# Shaping a minibinder against an Arthrobacter SH3 domain protein

An arginine on a strand, with an aspartate and several hydrophobic side chains nearby, marks the binding site on the histone acetyltransferase Rv0428c-like SH3 domain-containing protein from Arthrobacter. All structures and binding changes here are computational predictions, not experimental observations.

Target: MTSQSPESRLREAGTGRRAVVRYRIPGGLTDALGIITALDPDSCTLETRSGAVTIPWHLVTAGKPVPDPPARRARPGGGMLA

Starting 68-residue minibinder: SRENERYALKMVEQQEEFREKHPEIYRKYRKEFLSYNEGWLKGEPVDGKAQLKDFQRFRRRLLREAAQ

Predicted starting complex, target first:
């Protein structure tokens, strides 16, 4: 079985997609959840709840895109903005 | 499945919330927290609903112990 690298998977998803990235830090591992805003040759950047985080690819151990939130029903009265 | 992915994402969001609210407890148990979604992140087949339930039980236990 051929598995994709985390980098390949995230590049395939592209900027604008929400993703989870697990990466090495001093003392262990951590996860970031956010929108991919950059996919650079040496790093990726996610916009998270607490701000942007830029993660060198060589520190990434896992990652995948996540589904968008379910679509909501159209808002009542939304077409009344004239 | 898409349902499985939604459960796994909810678990990650709940871990973020816990880290924000209880940073010292999270730091002490970081390896355990991260273990709950490791398989999902590596692309392994997982039962997302069961994993979320297990994680929520673990979270409740930690909060009970810290309150004592």

That arginine is target R22, initially contacted by L34, N37 and L41 on binder helix 2. On binder helix 1, L9, V12 and E16 rest against target L33. Substitutions are always in the binder, and each variant is compared with the working design, the best so far.

## 1. N37->T

What does N37->T do on helix 2?

Prediction: The variant ranks better and becomes the working design. Threonine keeps asparagine's hydrogen bond to target R22 but drops the one to target D31. Binder L41 shifts from target K64 onto A62 and G63, so the benefit may come from repacking.

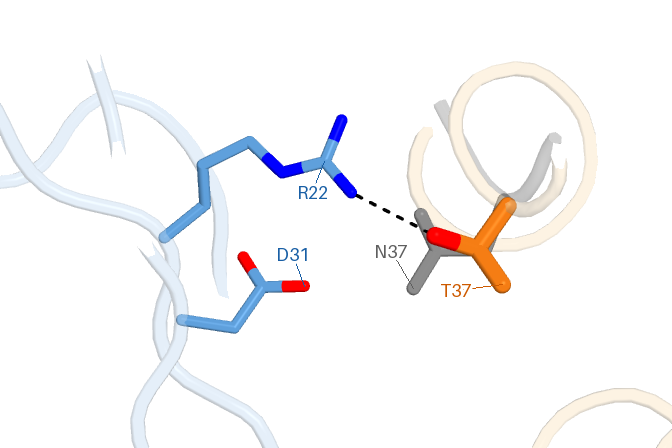
N37->T beside target R22 and D31, with the old side chain gray, the new one orange and target residues blue. Dashes in these pictures mark polar contacts in a single prediction; the text goes by what most predictions agree on, which may be fewer bonds.

## 2. Y26->R

How does Y26->R fare on helix 2?

Prediction: Affinity is lower. Either side chain only grazes target T30, so the cause may be indirect: binder V12 leaves target V20, and binder L41 slips back from target A62 and G63 to K64.

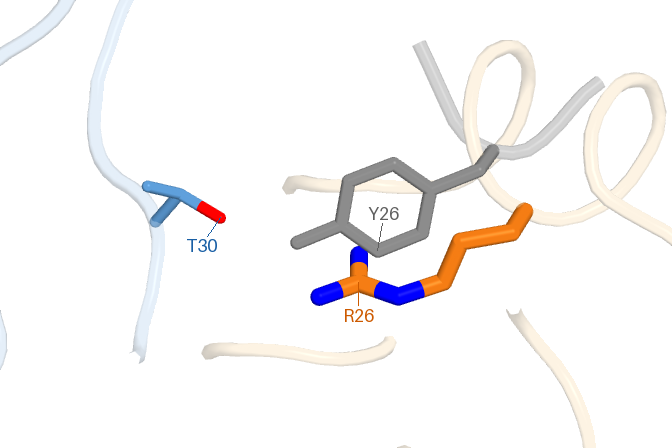
Y26->R near target T30.

## 3. L41->D

What follows from L41->D on helix 2?

Prediction: It destabilizes the complex. Leucine covers target V20, R22, A62 and G63, whereas aspartate offers only a salt bridge to R22. Charge apparently cannot replace that hydrophobic cover.

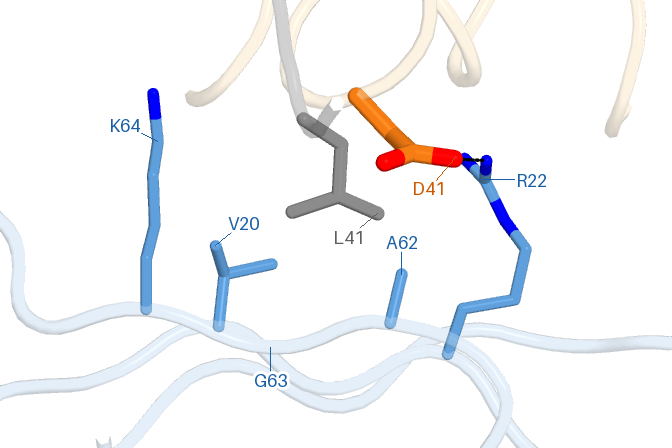
L41->D with target V20, R22, A62, G63 and K64.

## 4. L34->R

What is the effect of L34->R on helix 2?

Prediction: This variant ranks worse. Arginine retains the backbone hydrogen bond to target R22 and the packing against R22 and L29, but loses contact with target D31. Its positive charge sits near R22, a likely source of repulsion.

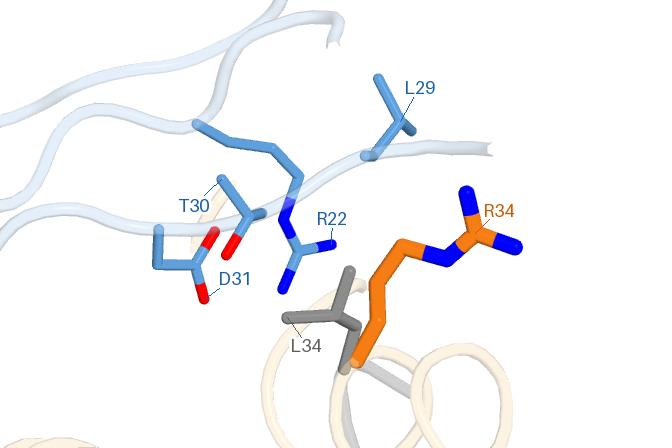
L34->R among target R22, L29, T30 and D31.

## 5. Q15->Y/E38->A

What happens with Q15->Y/E38->A, one on each helix?

Prediction: The pair lowers predicted affinity. Glutamine only skims target D31, while tyrosine lies against it and hydrogen-bonds to target R22 and D31. Binder position 38 stays marginal to R22. These contacts do not explain the loss.

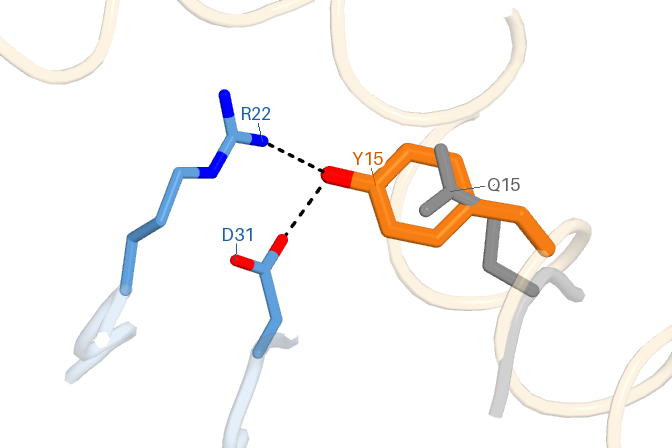
Q15->Y beside target R22 and D31.

## 6. A8->G/E17->D

How does helix 1 respond to A8->G/E17->D?

Prediction: The pair stabilizes the complex, and both substitutions join the working design. Neither original residue contacts the target steadily, nor does glycine, but aspartate forms a salt bridge with target R49. Binder Q15 also gains a hydrogen bond to target D31. Neither substitution can be credited alone.

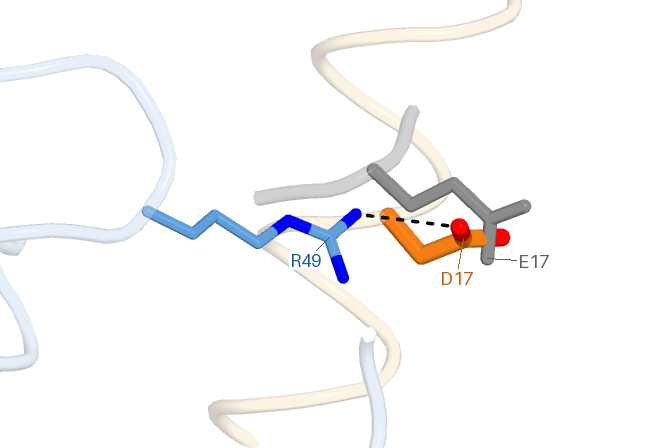
E17->D beside target R49.

## 7. Q15->E

What does Q15->E change on helix 1?

Prediction: The ranking is about the same, so glutamine stays. A hydrogen bond to target D31 gives way to neighboring negative charges. The contacts do not show why this is tolerated.

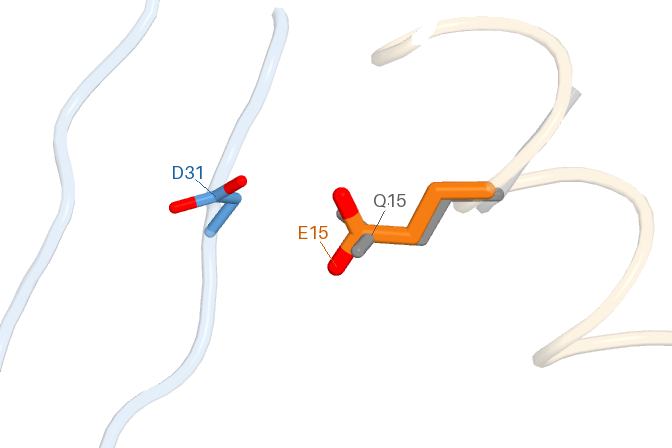
Q15->E beside target D31.

## 8. R6->E/L9->Q

What comes of R6->E/L9->Q early in helix 1?

Prediction: Affinity is lower. Glutamine trades leucine's packing on target L33 and V66 for contact with target P67, including a hydrogen bond to its backbone. Glutamate loses arginine's faint touch on target P67 and P70. Lost hydrophobic contact is a plausible cause, though the substitutions are not separated.

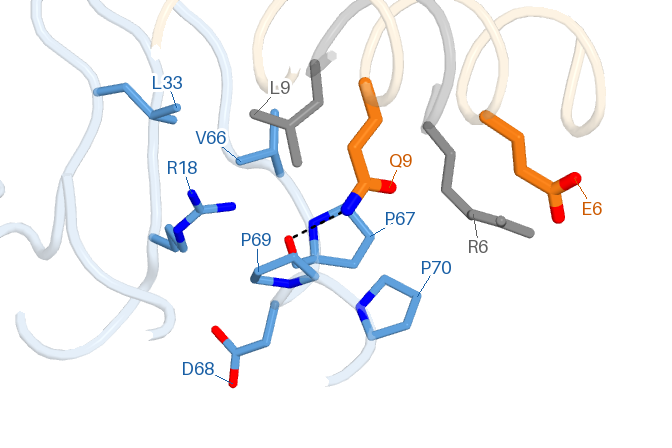
L9->Q and R6->E near target L33, V66, P67 and P70.

## 9. V12->P/L41->F

How does V12->P/L41->F fare across the two helices?

Prediction: It ranks far worse. Proline keeps valine's contact with target V20 but loses target L33. Phenylalanine retains leucine's partners and adds target D31 and a backbone hydrogen bond to target R9. Proline may strain helix 1, or the ring may crowd the site.

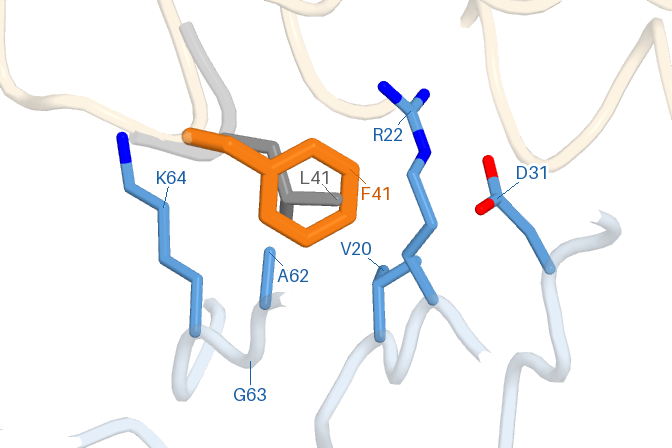
L41->F with target V20, R22, D31, A62, G63 and K64.

## 10. E5->W/E20->P

What does E5->W/E20->P do toward the ends of helix 1?

Prediction: The complex is strongly destabilized. Tryptophan still rests on target P67, but the salt bridges from binder E5 to target K64 and binder E20 to target R49 vanish. Those losses, and proline's poor fit in helices, could each contribute.

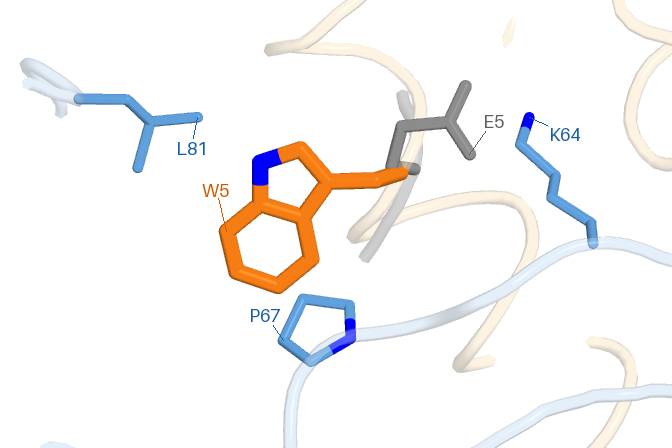
E5->W near target K64 and P67.

## 11. E38->D

Does E38->D on helix 2 make a difference?

Prediction: Affinity is essentially unchanged, and glutamate stays. Aspartate turns a glancing contact with target R22 into a salt bridge. Binder Q15 and R19 lose hydrogen bonds around target T30 and D31, perhaps offsetting it.

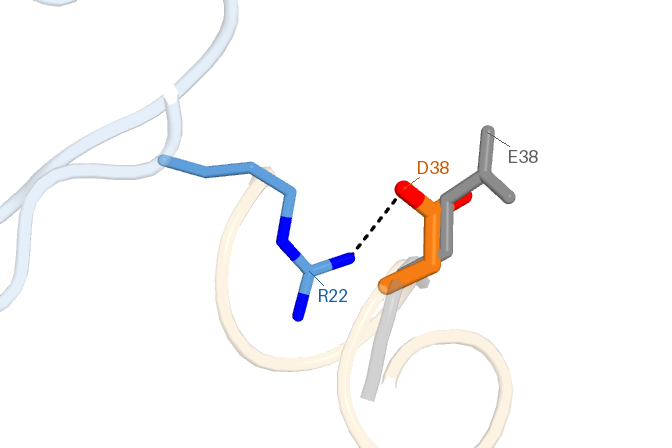
E38->D beside target R22.

## 12. D17->W

What follows from D17->W on helix 1?

Prediction: The variant ranks about level and is not adopted. Tryptophan lies against target R49 in place of aspartate's salt bridge, suggesting that this position does not require a charge.

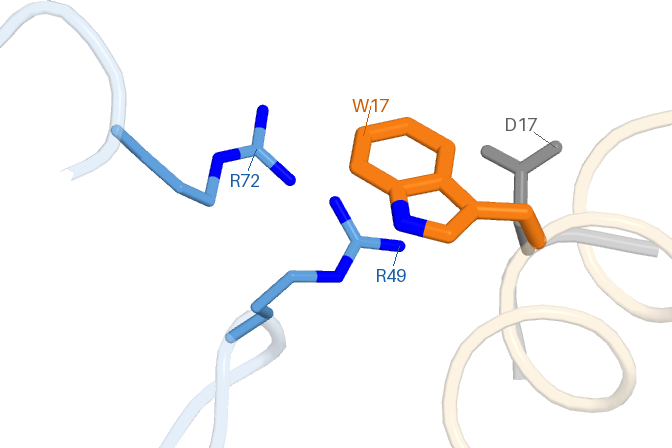
D17->W near target R49 and R72.

## 13. T37->F

What is the effect of T37->F on helix 2?

Prediction: Stability barely changes, so threonine remains. Phenylalanine gives up the hydrogen bond to target R22 and only brushes R22 and D31. That bond therefore seems dispensable.

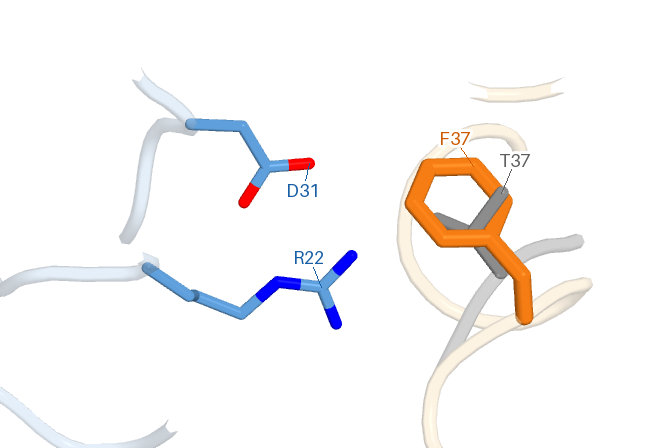
T37->F beside target R22 and D31.

## 14. R6->F

How does R6->F fare on helix 1?

Prediction: Affinity holds steady, and arginine is kept. The ring settles against target P67, which arginine hardly reaches, while binder Q15 and R19 lose hydrogen bonds to target D31. Extra packing at this edge brings no evident net gain.

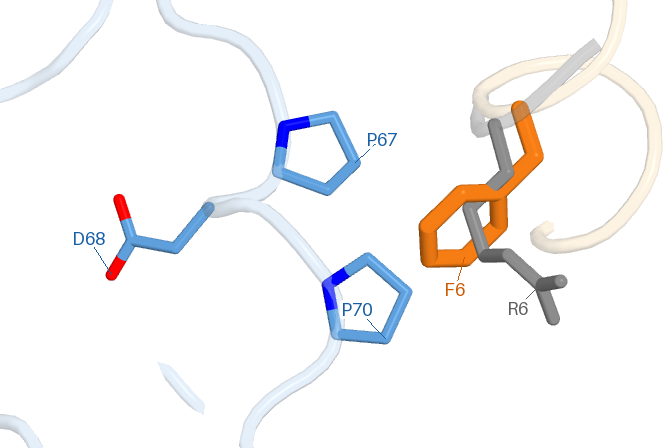
R6->F near target P67, D68 and P70.

## 15. Q15->R/T37->E

What happens when Q15->R/T37->E charges both helices?

Prediction: Affinity is much lower. Salt bridges replace hydrogen bonds, joining binder R15 to target D31 and binder E37 to target R22. However, the new arginine also approaches R22, and the new glutamate approaches D31. Repulsion may outweigh attraction.

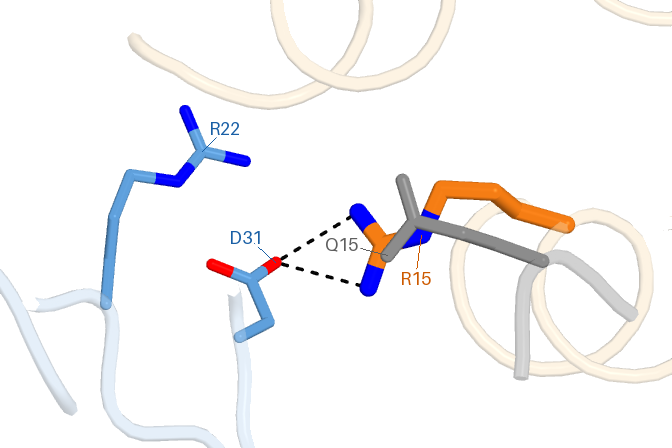
Q15->R beside target R22 and D31.

## 16. Q15->Y

What does Q15->Y do on its own?

Prediction: It ranks worse. Where glutamine hydrogen-bonds to target D31, tyrosine again packs there and bonds to target R22 as well. Binder E16 loses its packing on target R49 and binder R30 its bond to the target G27 backbone, hinting that the bulky ring disturbs the fit.

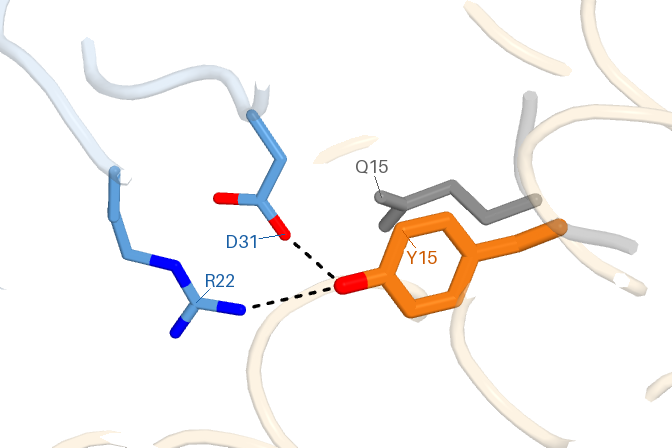
Q15->Y with target R22 and D31.

## 17. E16->I

What comes of E16->I on helix 1?

Prediction: Affinity is higher, and isoleucine enters the working design. Glutamate's packing and salt bridge with target R49 give way to packing on target D31. Binder D17 and E20 still pair with R49, so nonpolar contact may be worth more here than another acid.

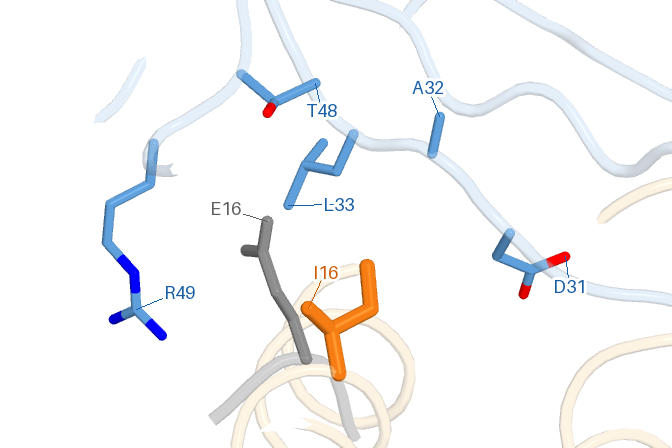
E16->I among target D31, A32, L33, T48 and R49.

## 18. L9->Y/Q15->M

How does helix 1 respond to L9->Y/Q15->M?

Prediction: The pair destabilizes the complex. Tyrosine keeps leucine's contacts with target L33 and V66 and reaches target R18, which loses its salt bridge to binder E13. Methionine packs on target D31 without glutamine's hydrogen bond, while binder I16 moves from D31 to target L33. Either substitution could be responsible.

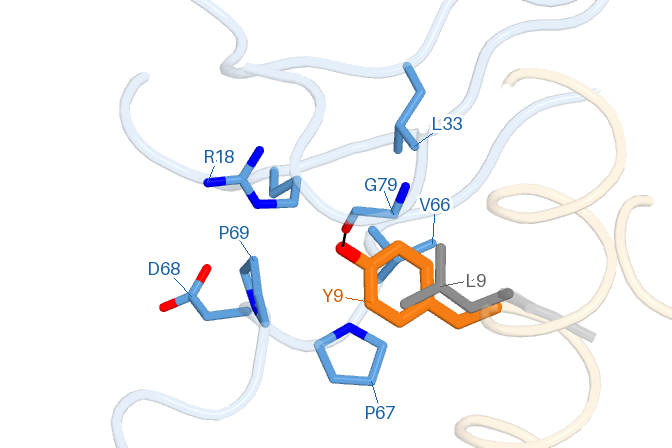
L9->Y near target R18, L33, V66 and P67.

## The resulting design

The best design is variant 17, carrying A8->G/E16->I/E17->D/N37->T. It ranks far better than the start, and its interface is predicted with confidence.

Final sequence: SRENERYGLKMVEQQIDFREKHPEIYRKYRKEFLSYTEGWLKGEPVDGKAQLKDFQRFRRRLLREAAQ

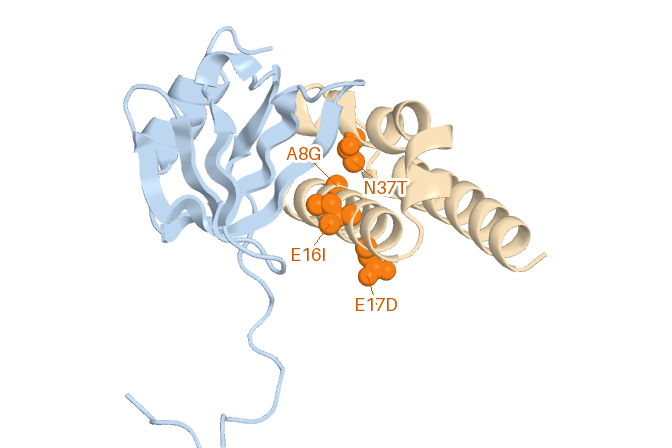
The final complex, with the target pale blue, the binder pale orange and side chains that differ from the start as orange spheres.

## What this target wants

The predictions favor hydrophobic packing bordered by acidic side chains. Binder L41 covers target V20, R22 and A62 through K64, and binder L34 lies on target R22 and L29. Binder L9, V12 and W40 together cover target V20, L33 and V66, although W40 is never varied. At binder position 16, isoleucine is preferred to glutamate.

Around this core, binder E5 pairs with target K64, binder E13 with target R18, and binder D17 and E20 with target R49. Beside target R22 and D31, modest neutral side chains work well: glutamine at binder position 15 and threonine at 37. Glutamate at 15 and phenylalanine at 37 are also tolerated, as are single changes at 6, 17 and 38.

The predictions disfavor aspartate at binder position 41, arginine at 26 or 34, and tyrosine at 15. Helical prolines, replacements for binder L9, and opposite charges introduced together at 15 and 37 also call for caution, though that evidence comes only from paired substitutions. An added salt bridge or hydrogen bond does not by itself ensure higher predicted affinity.